# Antibody replacements at the surface of a putative pre-16S rRNA nuclease

This site on a putative pre-16S rRNA nuclease mixes exposed hydrophobic side chains with charged groups and open backbone. An antibody Fv must cover the former without stranding the latter away from water and hydrogen-bond partners.

Target: MRIMGLDVGTKTIGVALSDPLGWTAQGLTTIRRRNLAADLAALKELVRRYGVEELVVGLPRNMNGSLGPQAEAVRAFARHLQAEVGLPVHFFDERLTTVAAGRVLLEADLSRRRRRQVIDQVAATYILQGYLDRLGQNGV

Starting Fv: VH: QVQLVQSGAEVKKPGSSVKVSCKASGYTFTGSPISWVRQAPGQGLEWIGGIYPGNDKPNYNAKFQGRVTITVDKSTTTAYMELSSLRSEDTAVYFCARSLDLDLDLSMGVWGQGTTVTVSS VL: DIQMTQSPSSLSASVGDRVTITCKASQSTDFPVAWYQQKPGKAPKFLIYANSNRASGVPDRFSGSGSGTDFTLTISSLQPEDFATYFCQQDSSGTITFGQGTKLEIK

Predicted complex (target, then binder):
Amino acid sequence: MRIMGLDVGTKTIGVALSDPLGWTAQGLTTIRRRNLAADLAALKELVRRYGVEELVVGLPRNMNGSLGPQAEAVRAFARHLQAEVGLPVHFFDERLTTVAAGRVLLEADLSRRRRRQVIDQVAATYILQGYLDRLGQNGV
Amino acid sequence: QVQLVQSGAEVKKPGSSVKVSCKASGYTFTGSPISWVRQAPGQGLEWIGGIYPGNDKPNYNAKFQGRVTITVDKSTTTAYMELSSLRSEDTAVYFCARSLDLDLDLSMGVWGQGTTVTVSS
Amino acid sequence: DIQMTQSPSSLSASVGDRVTITCKASQSTDFPVAWYQQKPGKAPKFLIYANSNRASGVPDRFSGSGSGTDFTLTISSLQPEDFATYFCQQDSSGTITFGQGTKLEIK
Repeated sequence: MRIMGLDVGTKTIGVALSDPLGWTAQGLTTIRRRNLAADLAALKELVRRYGVEELVVGLPRNMNGSLGPQAEAVRAFARHLQAEVGLPVHFFDERLTTVAAGRVLLEADLSRRRRRQVIDQVAATYILQGYLDRLGQNGV
Repeated sequence: QVQLVQSGAEVKKPGSSVKVSCKASGYTFTGSPISWVRQAPGQGLEWIGGIYPGNDKPNYNAKFQGRVTITVDKSTTTAYMELSSLRSEDTAVYFCARSLDLDLDLSMGVWGQGTTVTVSS
Repeated sequence: DIQMTQSPSSLSASVGDRVTITCKASQSTDFPVAWYQQKPGKAPKFLIYANSNRASGVPDRFSGSGSGTDFTLTISSLQPEDFATYFCQQDSSGTITFGQGTKLEIK
């Protein structure tokens, strides 16, 4: 089962894909956000092209577990995404990954635009790998 | 140097089970899936299944579902494949292989030496 | 389920010949193929991944190409050590599938 992981930001969306057996995650691309319709169309094309059967979206909760404005915006986007692609969309709590540490490690020696693209793909990869690892622990 | 070393040849009776081991070294064991592939005499390659040691998730070829169990022991970096209800057509060389996720697809970059399993009455 | 059909099943060729082996998927997918070489009594050896990328240490005379349902492995100038059976592989959702193999004999 090929699963897509998403790190939905305000300006960009980081995209990762699993292998077809759902074991490991790799970064795929970064989408520069334009508007809702264009963003959904870009994701729908990737879903079609790579035979995606499930999506997971990182959910940026506050440290106390509450949902902030960013998390509410991500949930709203995910609702539109599910309607557009017709596939299961799950959330994964970003506090369960090392996303922040990954972003710090990628800041050196890159342009601002390249840093953002690489950081978003790494974050999406960590979200997806965390999800895949949780499924393995809970699966039969 | 990446290396996969398998257990020795087995001779089994029909209806019994066999468990083949595959000791991995030279890489991070939890970072790569391991697959099991068999080859009957004079025949092609047949994927049995595999496991990702990072999360213990197995995947099986539907042909073997219900007869095969693939497991890992992370403390010894060893994978196991157990095939039950053996028949003469299960006579084959059984390989383990380290799977690599290269360009979003799995490839079997390093193979064990193979384990001959002979099923005869 | 995807089936992978190789052709020819066997062939004979001379040292220096250009050899092409084909692999056809039963359905069009966006999943690429890998290629393996196996000599008698030995484990398979990894040759090509993602349709066209050579694995480390594989000589330049080996090349891969293809997309959709049709994939090829080409040996541009056959050497004596290239006597072997060649397999294509494709992974798809939930499974890994090999072609039936192509036996290459050197005259």

Every structure here, and every gain, loss or tie, is computed rather than measured. Antibody residues are marked heavy or light and numbered sequentially along each chain; unmarked residues belong to the target. Each mutant is made from, and compared with, the reference, meaning the best design so far.

## Heavy Lys57→Phe, light Ser93→His

Problem: Heavy Lys57 touches Trp23 and Gly136, while light Ser93 hydrogen-bonds to Glu53 and the Met1 backbone. What do two rings change?

Solution: The pair is predicted to be neutral, and the reference stays. Heavy Phe57 keeps the same contacts, including a backbone bond to Trp23 that probably needs no particular side chain. Light His93 holds Glu53 but loses Met1.

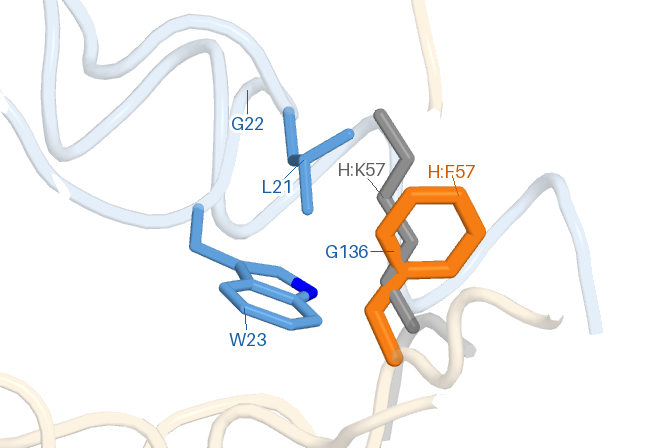
Heavy Lys57→Phe, old side chain gray and new orange, with target residues including Trp23 and Gly136 in blue. Throughout, dashed lines are the polar contacts of just the one model drawn; the text goes by what most predictions agree on, which may be fewer bonds.

## Heavy Leu106→Tyr, light Phe31→Gln

Problem: Heavy Leu106 nestles against Asp19, Leu21 and Trp23, and light Phe31 against Arg2 and Pro20. How do more polar residues fare?

Solution: This is a far poorer predicted binder, with no reliable placement on the target. Tyrosine may crowd the target's loop, but either replacement could be responsible.

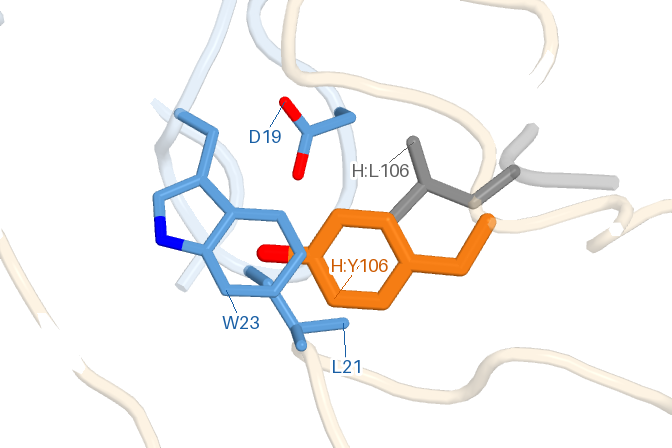
Heavy Leu106→Tyr, overlaid on the reference pose beside Asp19, Leu21 and Trp23.

## Heavy Leu104→Tyr, light Gly94→Asn

Problem: In CDR-H3, heavy Leu104 touches Leu17 and Tyr50 and bonds through its backbone to Arg2. Light Gly94 shares a backbone hydrogen bond with Pro20. What follows from enlarging both?

Solution: The pair is expected to enhance affinity and is carried forward. Both backbone bonds survive. Heavy Tyr104 lies across strand residues Leu17, Gln26, Gly27 and Leu28, hydrogen-bonding to the Gly27 backbone, while light Asn94 bonds to the Met1 backbone. Either may help by satisfying exposed peptide groups.

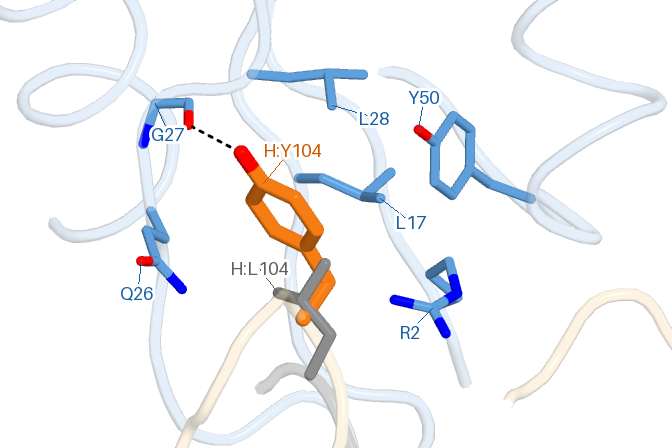
Heavy Leu104→Tyr with Leu17, Gln26, Gly27, Leu28 and Tyr50.

## Heavy Pro33→Arg, heavy Asn59→Ile

Problem: Both original residues touch Trp23, and heavy Asn59 also hydrogen-bonds to the Leu21 backbone. Do arginine and isoleucine suit this loop?

Solution: The predicted effect is strongly negative, and no dependable complex emerges. A long, charged arginine may fit badly beside Trp23, although its effect is not isolated.

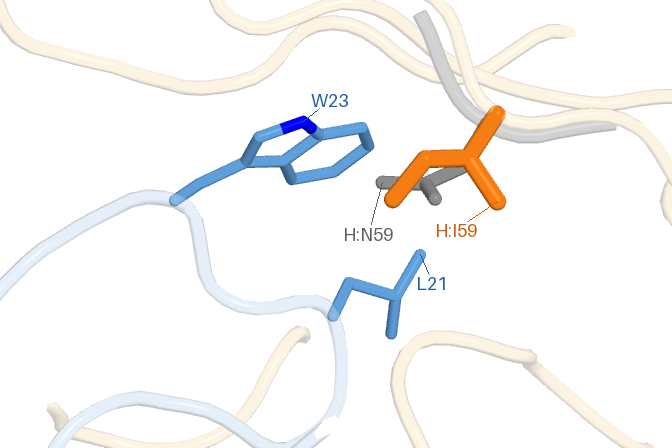
Heavy Asn59→Ile, overlaid on the reference pose near Leu21 and Trp23.

## Light Asp30→Pro

Problem: Light Asp30, in CDR-L1, rests against Arg49. What happens when a rigid ring replaces its charge?

Solution: The replacement is predicted to be beneficial and joins the reference. Light Pro30 contacts Tyr50 and Gly51 instead. It plausibly fits this helix end better and may also steady its own loop.

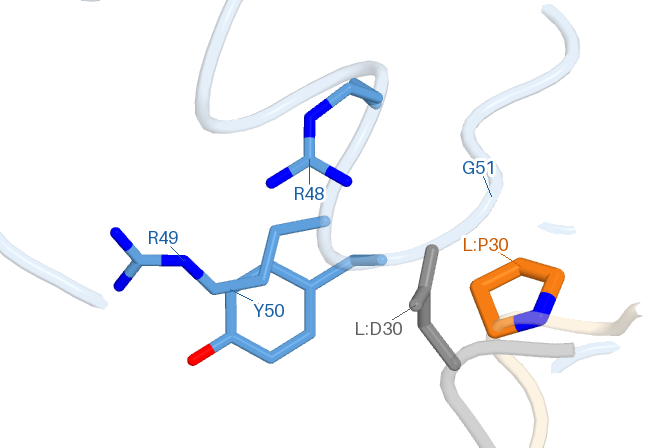
Light Asp30→Pro with Arg49, Tyr50 and Gly51.

## Heavy Tyr52→Trp, heavy Asp101→His

Problem: Heavy Tyr52 covers Trp23 and Thr24. Heavy Asp101 hydrogen-bonds to Thr24 and Gln26 but sits near the like charge of Asp19. How does this exchange compare?

Solution: It is expected to reduce affinity. Yet heavy Trp52 adds bonds to Asp133 and the Trp23 backbone, and heavy His101 touches more of the target while removing the charge conflict. The contacts do not explain the loss.

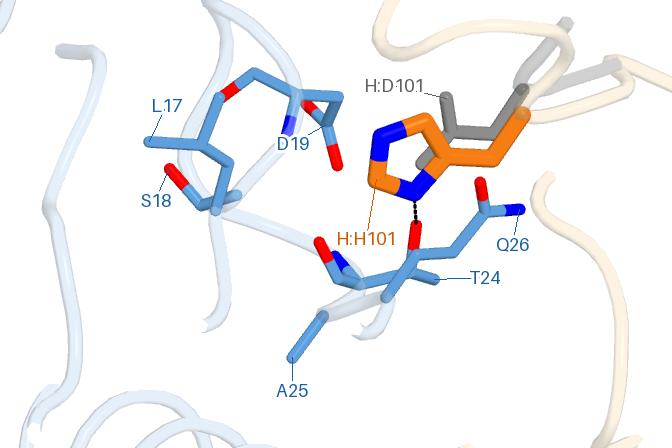
Heavy Asp101→His with Asp19, Thr24 and Gln26.

## Heavy Tyr104→Asn, light Phe31→Trp

Problem: Heavy Tyr104 spans the target's strands, and light Phe31 meets Arg2, Pro20 and Gly51. What if one shrinks and the other grows?

Solution: The mutant is a poorer predicted binder. Heavy Asn104 bonds to the Leu17 and Gln26 backbones but gives up Gly27 and Leu28, while light Trp31 only grazes the target. Lost packing at either position may outweigh the new bonds.

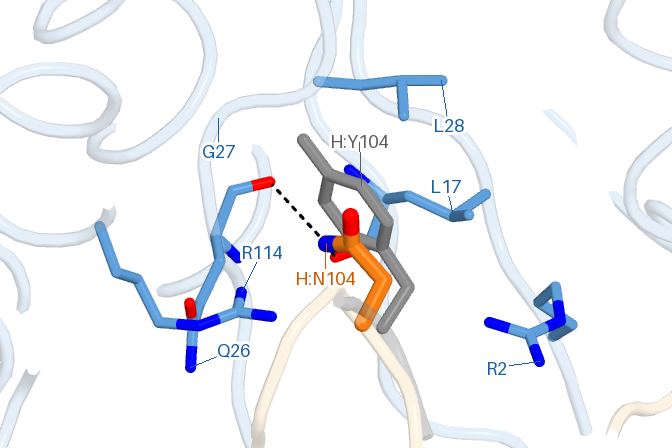
Heavy Tyr104→Asn near Leu17, Gln26, Gly27 and Leu28, with the reference overlaid on the mutant pose.

## Heavy Asn55→His, light Pro30→Glu

Problem: Heavy Asn55 hydrogen-bonds to Asp133, and light Pro30 leans on Tyr50 and Gly51. What do histidine and glutamate bring?

Solution: The predicted effect is negative. Heavy His55 keeps the Asp133 bond and adds contacts, but nearby heavy Lys57 loses Trp23, and light Glu30 merely brushes Arg48 and Arg49. Disturbance of either antibody loop could account for this.

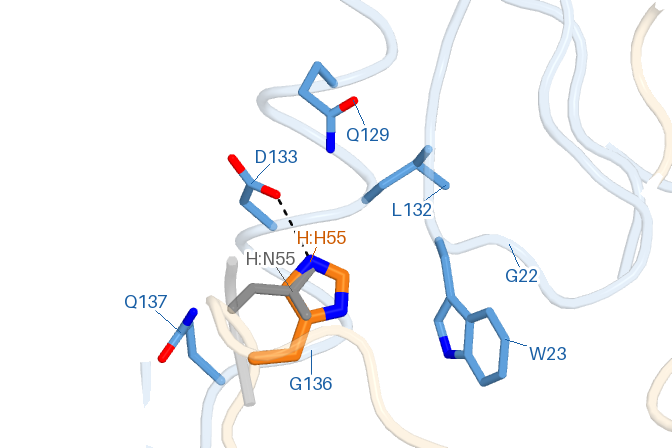
Heavy Asn55→His with Trp23, Leu132, Asp133 and Gly136.

## Heavy Asn59→Leu, heavy Asp101→Ala

Problem: Heavy Asn59 bonds to the Leu21 backbone, and heavy Asp101 to Thr24 and Gln26. How much do these polar side chains matter?

Solution: Predicted affinity is about unchanged, so the reference stands. Heavy Leu59 still touches Leu21 and Trp23, and heavy Ala101 retains its backbone bond to Gln26. Relief of repulsion from Asp19 may offset the lost side-chain bonds.

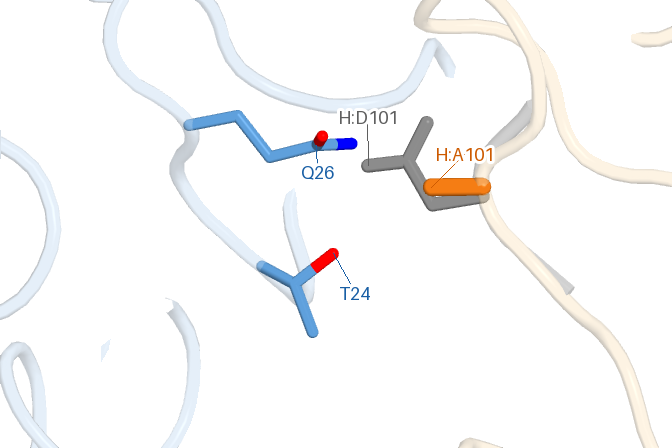
Heavy Asp101→Ala near Thr24 and Gln26, with the reference overlaid on the mutant pose.

## Heavy Tyr104→Asp, light Pro30→Thr

Problem: Heavy Tyr104 covers Leu17 and Gln26 through Leu28, while light Pro30 meets Tyr50 and Gly51. Can small polar residues serve here?

Solution: The pair is predicted to be strongly deleterious, leaving the binding geometry uncertain. Aspartate would put a charge against leucines, a likely cost, and losing the proline may add to it.

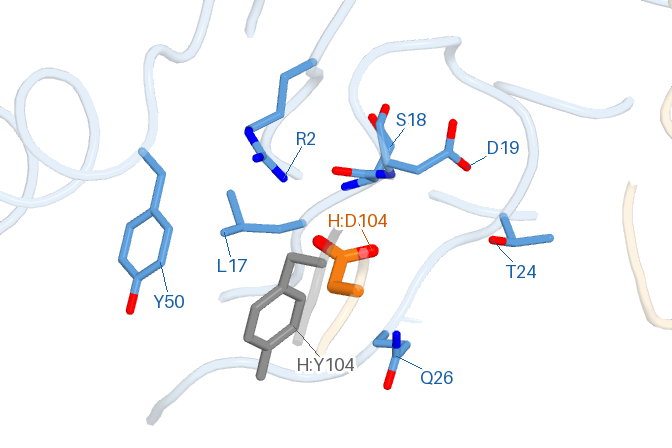
Heavy Tyr104→Asp, overlaid on the reference pose near Leu17, Asp19 and Gln26.

## Heavy Gly50→Leu, heavy Asp101→Ser

Problem: Heavy Gly50, in CDR-H2, scarcely reaches Trp23, and heavy Asp101 bonds to Thr24 and Gln26. What comes of adding bulk and removing charge?

Solution: Expected affinity falls sharply, with no trustworthy pose. Since alanine is tolerated at heavy position 101 in another pair, suspicion falls on heavy Leu50, which may lack room.

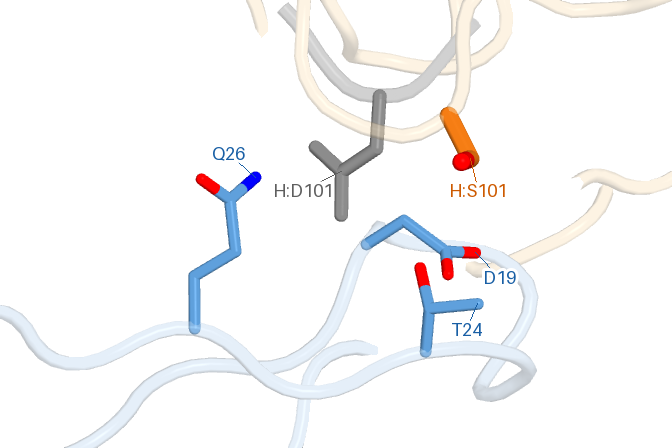
Heavy Asp101→Ser, overlaid on the reference pose beside Asp19, Thr24 and Gln26.

## Heavy Asn55→Ser

Problem: Heavy Asn55 touches and hydrogen-bonds to Asp133 on a target helix. How does a shorter polar side chain perform?

Solution: The replacement is expected to reduce affinity. Heavy Ser55 hardly contacts Asp133, apparently lacking the reach to maintain the bond.

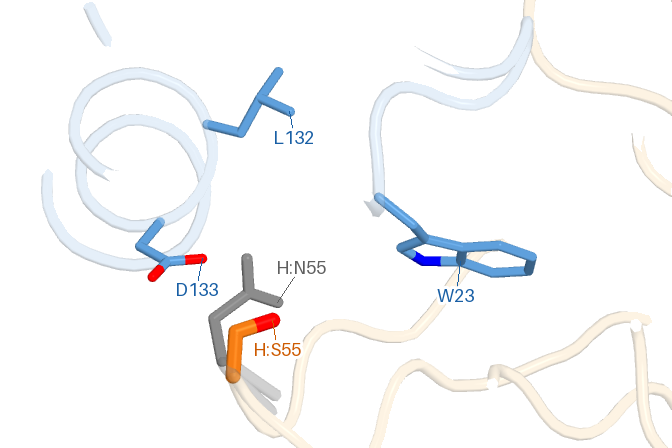
Heavy Asn55→Ser with Trp23, Leu132 and Asp133.

## Heavy Ser99→Leu, light Phe31→Tyr

Problem: Heavy Ser99, in CDR-H3, makes no lasting target contact, while light Phe31 touches Arg2, Pro20 and Gly51. What do leucine and tyrosine do?

Solution: The predicted effect is positive, and this mutant becomes the reference. Heavy Leu99 reaches Trp23, while light Tyr31 keeps Pro20 and hydrogen-bonds to the Gly51 backbone. Extra hydrophobic burial, the new bond or both may contribute.

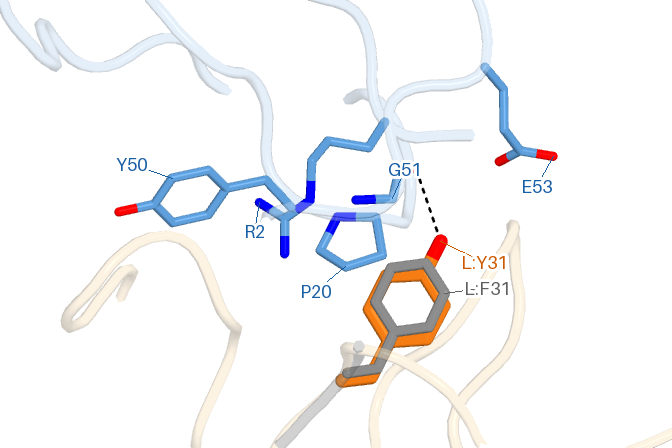
Light Phe31→Tyr with Arg2, Pro20 and Gly51.

## Heavy Pro33→Val, heavy Tyr52→Trp

Problem: Both original residues lie against Trp23 and Thr24. How does reshaping this surface turn out?

Solution: It is predicted to be deleterious. Heavy Trp52 gains Gln129, but heavy Val33 loses Thr24 and heavy Asp101 loses its bond to that residue. Both mutants containing heavy Trp52 fare worse, suggesting an awkward fit, though neither isolates it.

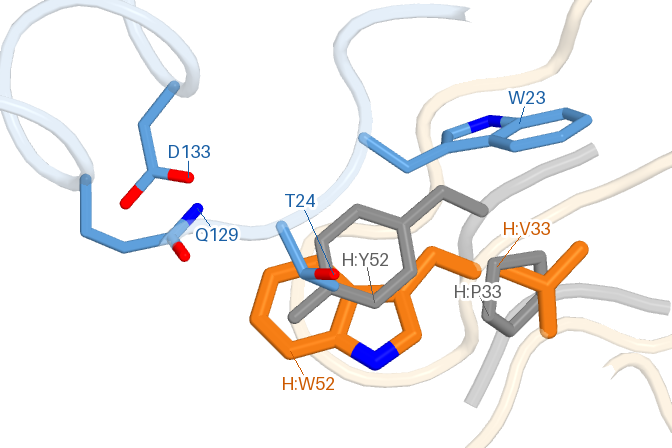
Heavy Tyr52→Trp and heavy Pro33→Val with Trp23, Thr24 and Gln129.

## Heavy Leu106→Phe

Problem: Heavy Leu106 sits among Asp19, Leu21 and Trp23. Does a nonpolar ring suit that space?

Solution: The mutant is a poorer predicted binder. Heavy Phe106 touches the same residues, but heavy Tyr104 loses its packing against Gly27. The ring may nudge CDR-H3 aside, consistent with the earlier result involving tyrosine here.

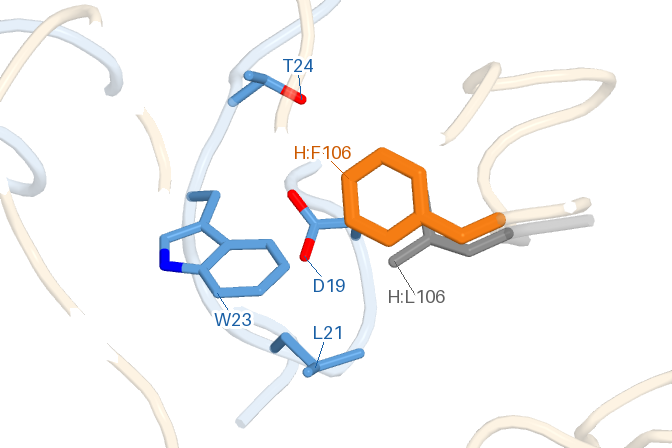
Heavy Leu106→Phe with Asp19, Leu21 and Trp23.

## What this target wants

The best design overall combines heavy Ser99→Leu and heavy Leu104→Tyr with light Asp30→Pro, light Phe31→Tyr and light Gly94→Asn. It is a far better predicted binder than the start, with a confidently modelled interface.

Final Fv: VH: QVQLVQSGAEVKKPGSSVKVSCKASGYTFTGSPISWVRQAPGQGLEWIGGIYPGNDKPNYNAKFQGRVTITVDKSTTTAYMELSSLRSEDTAVYFCARLLDLDYDLSMGVWGQGTTVTVSS VL: DIQMTQSPSSLSASVGDRVTITCKASQSTPYPVAWYQQKPGKAPKFLIYANSNRASGVPDRFSGSGSGTDFTLTISSLQPEDFATYFCQQDSSNTITFGQGTKLEIK

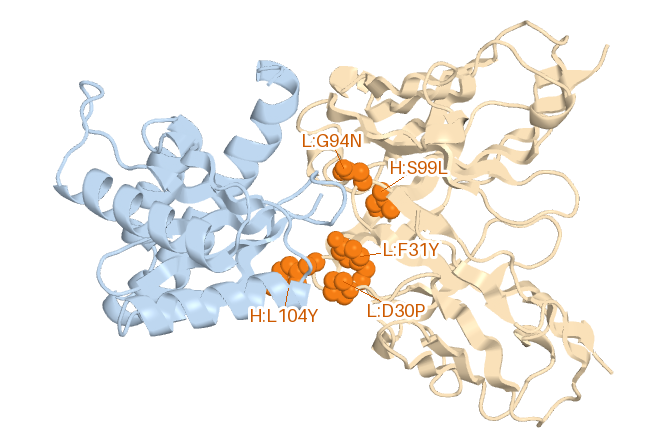
The final complex, target pale blue and antibody pale orange, with side chains that differ from the start as orange spheres.

The predictions favor enclosing the target's Pro20–Thr24 loop in closely fitting nonpolar surface. Heavy Pro33, heavy Tyr52, heavy Leu99 and heavy Leu106 surround Trp23, while heavy Trp47 and light Ile96 meet Leu21.

Around that core, they favor side chains that both pack and hydrogen-bond to target backbone: heavy Tyr104 bonding to Gly27, light Tyr31 to Gly51 and light Asn94 to Met1, although each arrives with a second replacement. Single replacements support proline over aspartate at light position 30, asparagine over serine at heavy position 55, and leucine over phenylalanine at heavy position 106. Heavy Asp105 forms a salt bridge with Arg2, but its importance is untested.

The predictions discourage rings at heavy position 106. With less certainty, because the evidence comes from pairs, they also discourage small polar residues at heavy position 104, bulk at heavy position 50, replacing heavy Pro33, and tryptophan at heavy position 52 or light position 31. More contacts alone do not ensure higher predicted affinity.